Our target is a DNA-binding protein of the MmcQ/YjbR family, from Thomasclavelia. The site combines strand residues with surrounding loops, and offers aromatic rings, methionines and lysines to an 82-residue minibinder.

Here is the target: MQQCIDGNPYRTRILDYVAERYQSYPQFPWKSAPEHGTLKTAKGKWYGVIMHIPYRSLGIDVDGMTDVCNLKNRPEFIQELIDYKCFYPAYHMNKTYWFTILLDQKLSWKQLQELIDESYRLVSAGK

And here is the starting binder: NEEEAEEELENMMDEYQFSMGQAIESMIAKKKGPEVIKKALEIFKSFMDIVQDYEEDQEDSDVEEVIKLLSEEKQKMEKLAQ

Co-folded model of the target and the binder:
Amino acid sequence: MQQCIDGNPYRTRILDYVAERYQSYPQFPWKSAPEHGTLKTAKGKWYGVIMHIPYRSLGIDVDGMTDVCNLKNRPEFIQELIDYKCFYPAYHMNKTYWFTILLDQKLSWKQLQELIDESYRLVSAGK
Amino acid sequence: NEEEAEEELENMMDEYQFSMGQAIESMIAKKKGPEVIKKALEIFKSFMDIVQDYEEDQEDSDVEEVIKLLSEEKQKMEKLAQ
Repeated sequence: MQQCIDGNPYRTRILDYVAERYQSYPQFPWKSAPEHGTLKTAKGKWYGVIMHIPYRSLGIDVDGMTDVCNLKNRPEFIQELIDYKCFYPAYHMNKTYWFTILLDQKLSWKQLQELIDESYRLVSAGK
Repeated sequence: NEEEAEEELENMMDEYQFSMGQAIESMIAKKKGPEVIKKALEIFKSFMDIVQDYEEDQEDSDVEEVIKLLSEEKQKMEKLAQ
């Protein structure tokens, strides 16, 4: 019965990773969207948002919901990154500095981890 | 205390933009009608214009005034969503 315990193991892996590496624990500030968690540095600056949203919110013509993550990066990198496969224009955030990752495991964990680390670094460097 | 105000502004921009987007999605899901949705989109555009103006001229911007303007747009969205 452990074949598919959750709908998106990357969501769990992200939360475990940032807790272990950064002592960063998600906050869930929206009662109407309890699966939307903010990832913050110790100073309270947002470096990530974990969400469960309809595929259609990303422009994907498929019924149902998916897990996604918003992360920050430099604008020039984001412009080259968007492919409408793994990487989408930011959902509900500034599209210049944020982007959305579809957490369907097509992106390798190593690459996802590197993107998380870069988001944290950029936000922490800005103080 | 300009450093503290700049930090507050940066946090507000991320938090308020996300919350306003969620509010609009909720209004659409509740089928609030086209006039309400149009007003909500106008408020959100006004908010994003303020953000864009700040990002284009950060060093010459009055940070306390930008905080005030963003807060006013957030309050308009909250009243519309009630």

All the structures and binding effects we discuss are computer predictions, not measurements. The starting binder, our first running best, cannot be placed on the target with any confidence.

We begin in the binder's first helix, with glutamate 3 to glutamine; Glu3 has no reliable contacts to describe. The edit is predicted to be neutral, and we keep the starting sequence. Gln3 finds no lasting partner, so removing this charge seems to matter little.

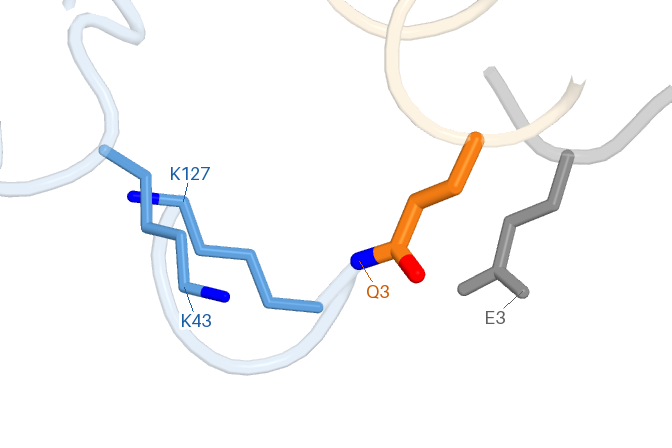
Glutamate 3 to glutamine near the target's Lys43 and Lys127, with the old side chain gray, the new one orange and target residues blue. Here and below, any dashes link polar atoms that lie close in one sampled model; the description keeps to bonds found in a majority of the models.

Next comes asparagine 11 to histidine, again with no dependable contacts beforehand. This design scores above the running best and replaces it. The binder now has a defined position, with His11 resting against the target's Lys45. A flat ring can lie along the hydrocarbon stem of a lysine, which may help settle the helix.

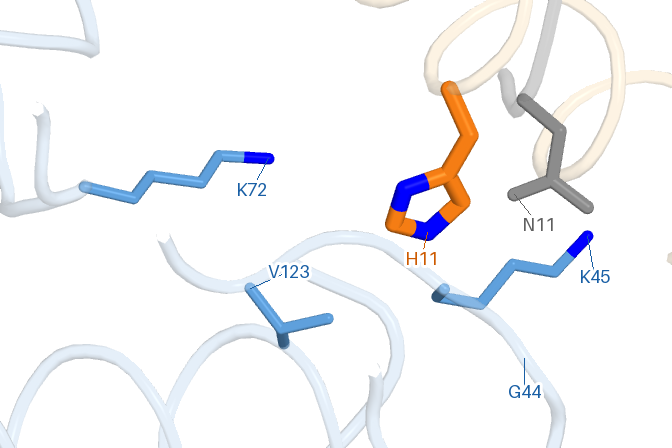
Asparagine 11 to histidine, with the target's Gly44, Lys45, Lys72 and Val123.

Now we take glutamate 7 to arginine, histidine 11 to arginine, glutamate 15 to aspartate and glutamate 25 to leucine together. On the target, Glu7 grazes Gly126 and His11 meets Lys45. Glu15 lies against Trp46 and hydrogen-bonds to its backbone, while Glu25 hydrogen-bonds to Tyr91 and touches His92. The combination is predicted to be strongly deleterious, and we discard it. The binder's placement becomes uncertain again. Arginines near target lysines could be repelled, and leucine cannot keep the bond to Tyr91, but we cannot single out a cause.

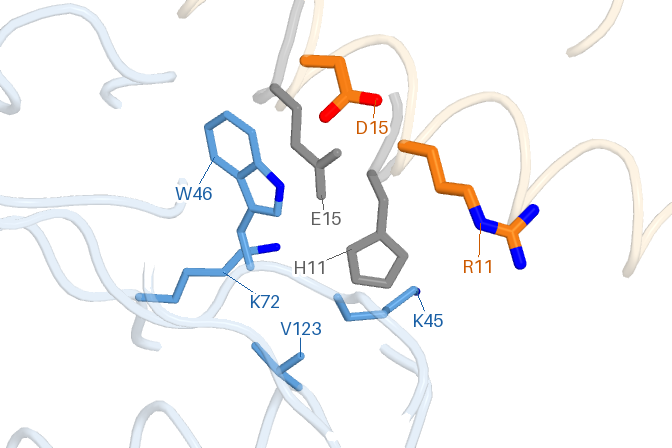
Glutamate 15 to aspartate and histidine 11 to arginine, with the target's Lys45, Trp46, Lys72 and Val123.

What about histidine 11 to tryptophan alone, changing the ring that meets the target's Lys45? It scores far below the running best, with no trustworthy binding position, so His11 stays. The larger double ring may simply not fit where histidine does.

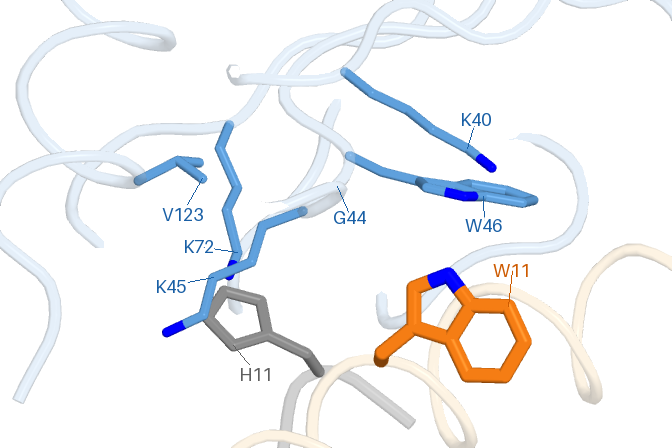
Histidine 11 to tryptophan among the target's Lys40, Gly44, Lys45, Trp46, Lys72 and Val123.

Further along the helix we have glycine 21 to asparagine, where the glycine only brushes the target's His92. The edit is predicted to be beneficial and joins the running best. Asn21 packs against His92 and hydrogen-bonds to its backbone, although the binder's Gln22 loses a hydrogen bond to the target's His36. Having a side chain here probably fills a gap, and replacing flexible glycine may also steady the helix.

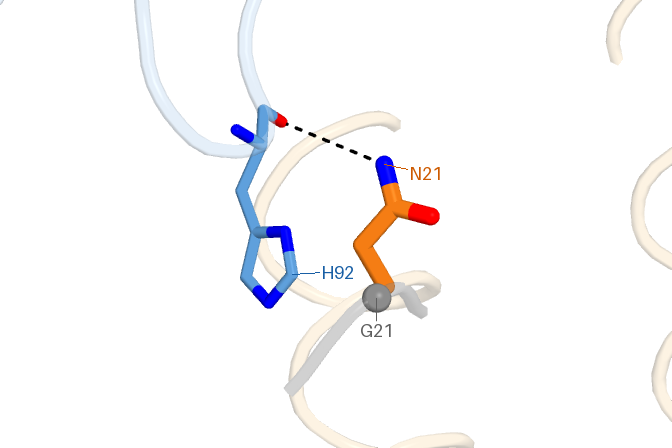
Glycine 21 to asparagine beside the target's His92.

One turn on is glutamate 25 to aspartate. At this point Glu25 hydrogen-bonds to the target's Tyr91 and His92 and also leans on the latter. Aspartate scores above glutamate, and we carry it forward. Asp25 keeps those bonds without the packing, and Gln22 regains its bond to His36. Perhaps the shorter acid reaches the same partners while letting the helix sit more comfortably.

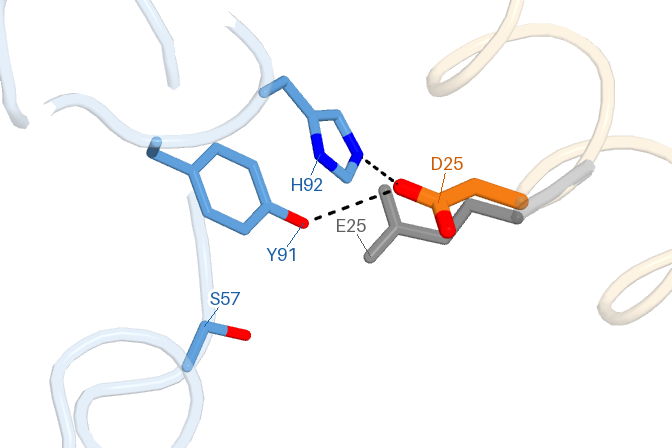
Glutamate 25 to aspartate, with the target's Ser57, Tyr91 and His92.

The next design combines glutamate 15 to valine, glutamine 17 to histidine, phenylalanine 18 to methionine and glutamine 22 to valine. On the target, Glu15 holds Trp46 and its backbone, Gln17 touches Met93, and Gln22 meets Trp30 and bonds to His36. Phe18 nestles among Trp30, Trp46, Val49, Met51, His92 and Met93, with a backbone hydrogen bond to His92. The set is predicted to be beneficial and becomes the running best.

Val15 and Val22 keep the tryptophan contacts without the old hydrogen bonds, and His17 reaches Asn94 as well as Met93. Met18 occupies the same pocket, adding His36 but giving up Val49 and the backbone bond. Elsewhere, the binder's Ser19 gains a hydrogen bond to Trp30, while Glu8 loses a salt bridge to Lys45, His11 leaves Val123, and Asn21 loses its bond to His92. Nonpolar side chains plausibly suit these aromatic surfaces, but no single edit can claim the gain.

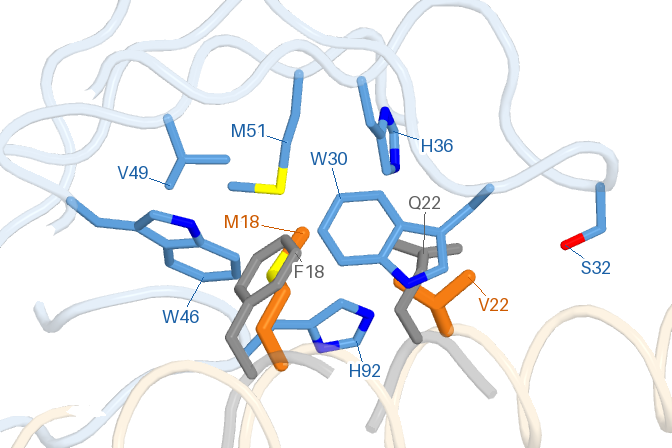
Phenylalanine 18 to methionine and glutamine 22 to valine, with the target's Trp30, Ser32, His36, Trp46, Val49, Met51 and His92.

Consider serine 19 to lysine, at the residue that hydrogen-bonds to the target's Trp30. The prediction is neutral, so Ser19 remains. Lys19 lies against the ring instead, the binder's Met18 trades His92 for Val49, and its Glu55 bonds to Asn94. The serine's bond appears replaceable.

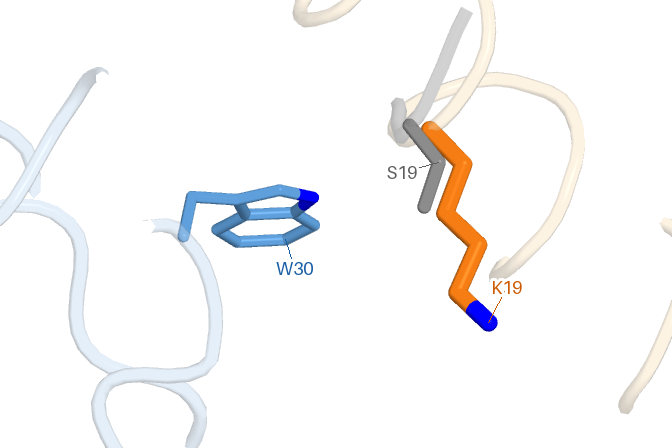
Serine 19 to lysine beside the target's Trp30.

With glutamate 7 to leucine, we change a residue that sits against the target's Lys127. This scores level with the running best and is not kept. Leu7 touches both Gly126 and Lys127, and Asn21 recovers its backbone bond to His92. Extra contact at the target's very end, which may be mobile, seems to count for little.

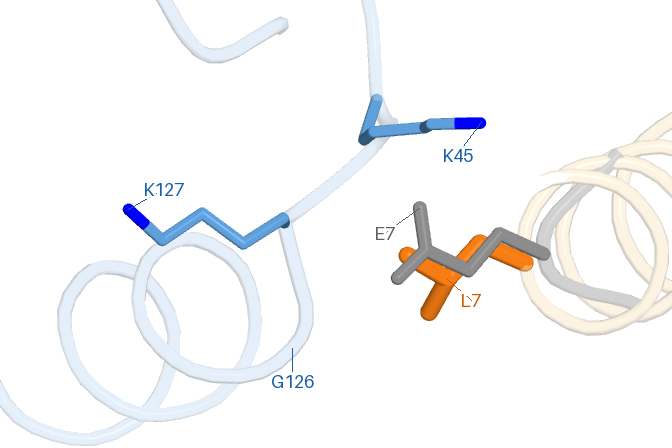
Glutamate 7 to leucine, with the target's Lys45, Gly126 and Lys127.

Then comes methionine 18 to leucine, in the pocket lined by the target's Trp30, His36, Trp46, Met51, His92 and Met93. It is predicted to be neutral, and we retain methionine. Leu18 gains Val49 but misses His36 and Met51; the binder's His17 picks up His92, and Ser19 loses its bond. The pocket apparently accepts different hydrophobic shapes.

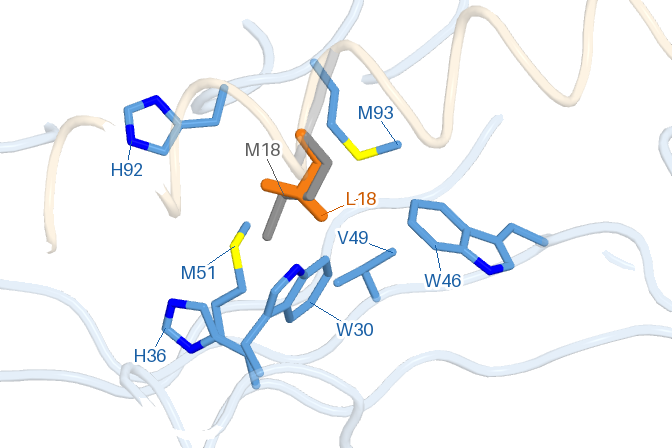
Methionine 18 to leucine among the target's Trp30, His36, Trp46, Val49, Met51, His92 and Met93.

Valine 22 to isoleucine enlarges a side chain resting on the target's Trp30. The design scores about the same, so valine stays. Ile22 also reaches His36, and the binder's Asp14, His17 and Met18 add packing nearby. Valine may already cover the surface that matters.

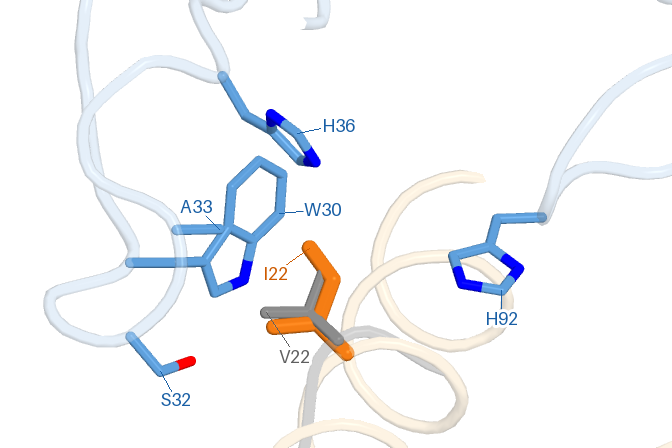
Valine 22 to isoleucine, with the target's Trp30, Ser32, Ala33, His36 and His92.

Now take aspartate 14 to methionine, methionine 18 to serine, aspartate 25 to glycine and serine 26 to histidine. Asp14 forms a salt bridge with the target's Lys72, and both touches and hydrogen-bonds to Trp98. Met18 fills the pocket, Asp25 bonds to His92, and Ser26 skims Ser32. This design scores far below the running best and is dropped. No convincing complex emerges. Removing both acids while putting a small polar residue in a greasy pocket is a likely explanation, though we cannot divide the blame.

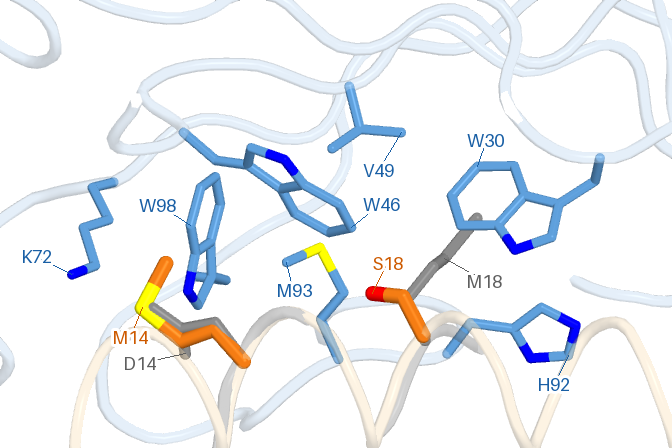
Methionine 18 to serine and aspartate 14 to methionine, laid onto the earlier design's pose, with the target's Trp30, Trp46, Val49, Lys72, His92, Met93 and Trp98.

We move to valine 15 to isoleucine, where valine lies on the target's Trp46. The predicted effect is neutral, and Val15 is retained. Ile15 meets the same ring, and its extra carbon finds no new partner.

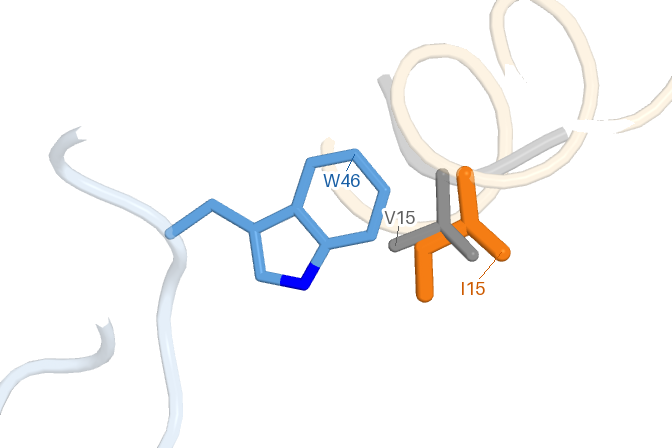
Valine 15 to isoleucine against the target's Trp46.

Serine 26 to valine alters a residue in only glancing contact with the target's Ser32. The edit is predicted to be deleterious, and we leave it behind. Val26 does pack against Ser32, so the contacts alone do not explain the drop. A branched nonpolar group may fit poorly beside this polar loop residue.

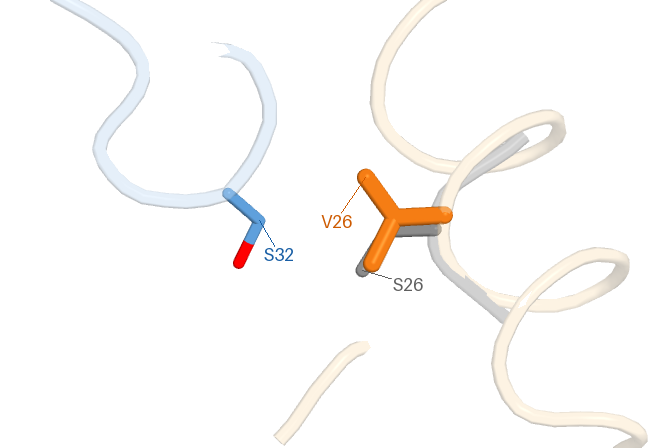
Serine 26 to valine beside the target's Ser32.

Histidine 17 to glutamine restores the original residue where histidine touches the target's Met93 and Asn94. It scores on a par with the running best, which keeps His17. Gln17 touches only Met93, while the binder's Asn21 bonds to the His92 backbone and Glu55 to Asn94. This suggests histidine was not essential to the earlier combined gain.

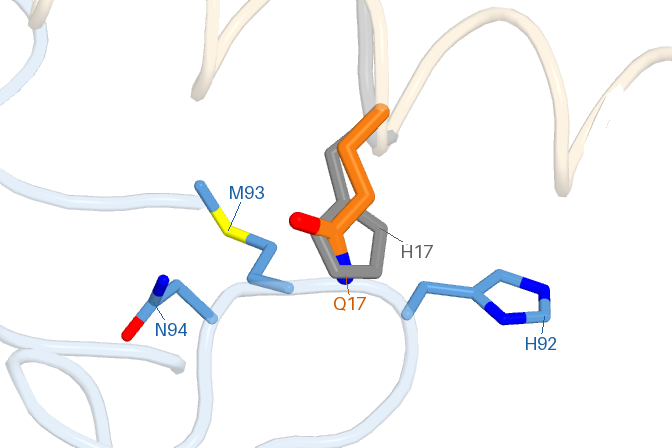
Histidine 17 to glutamine, with the target's His92, Met93 and Asn94.

Asparagine 21 to serine shortens a side chain lying against the target's His92. This is predicted to be neutral, and Asn21 stays. Ser21 keeps the contact, while the binder's His17 also meets His92 and Glu55 bonds to Asn94. Even a small side chain seems sufficient here.

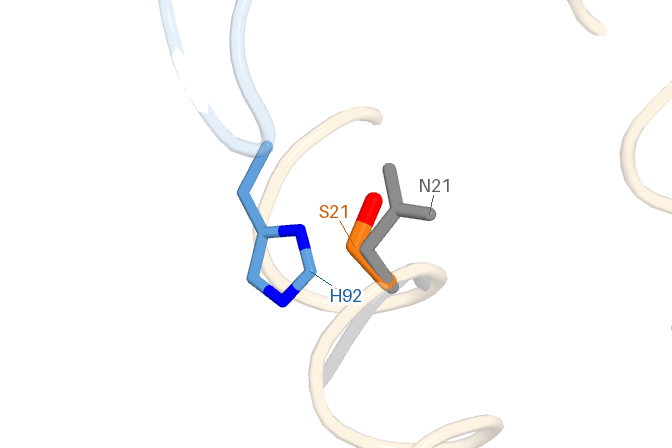
Asparagine 21 to serine beside the target's His92.

The best design overall therefore carries His11, Val15, His17, Met18, Asn21, Val22 and Asp25. It scores far above the start, with a confidently predicted interface.

Its sequence is: NEEEAEEELEHMMDVYHMSMNVAIDSMIAKKKGPEVIKKALEIFKSFMDIVQDYEEDQEDSDVEEVIKLLSEEKQKMEKLAQ

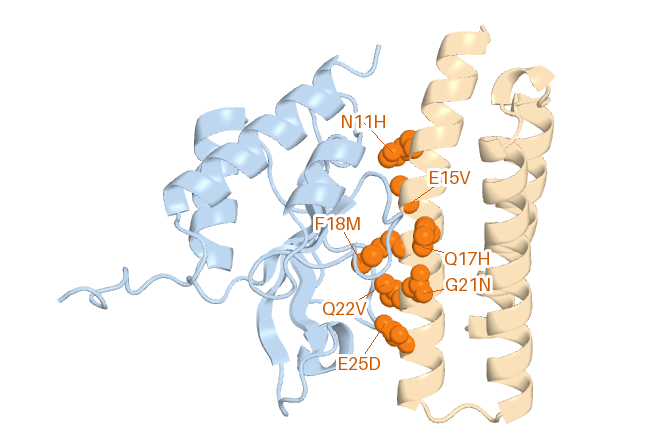
The final complex, with the target pale blue, the binder pale orange and side chains that differ from the start as orange spheres.

So what does this target want? The predictions favor one helix with a hydrophobic center: methionine or leucine at binder position 18 in the pocket around the target's Trp30, Trp46 and Met93, flanked by valine or isoleucine at 15 and 22 on the tryptophans. Around that center they favor histidine at 11 against Lys45, asparagine or serine at 21 against His92, and aspartate at 25 bonding to His92. Asp14 pairs with Lys72 and Trp98 and looks worth keeping, although it is never changed alone.

Binder positions 7, 17 and 19 tolerate the single edits tried. The predictions argue against tryptophan at 11, valine at 26, and stripping the acids and the pocket residue together. Additional contacts alone do not reliably improve predicted binding.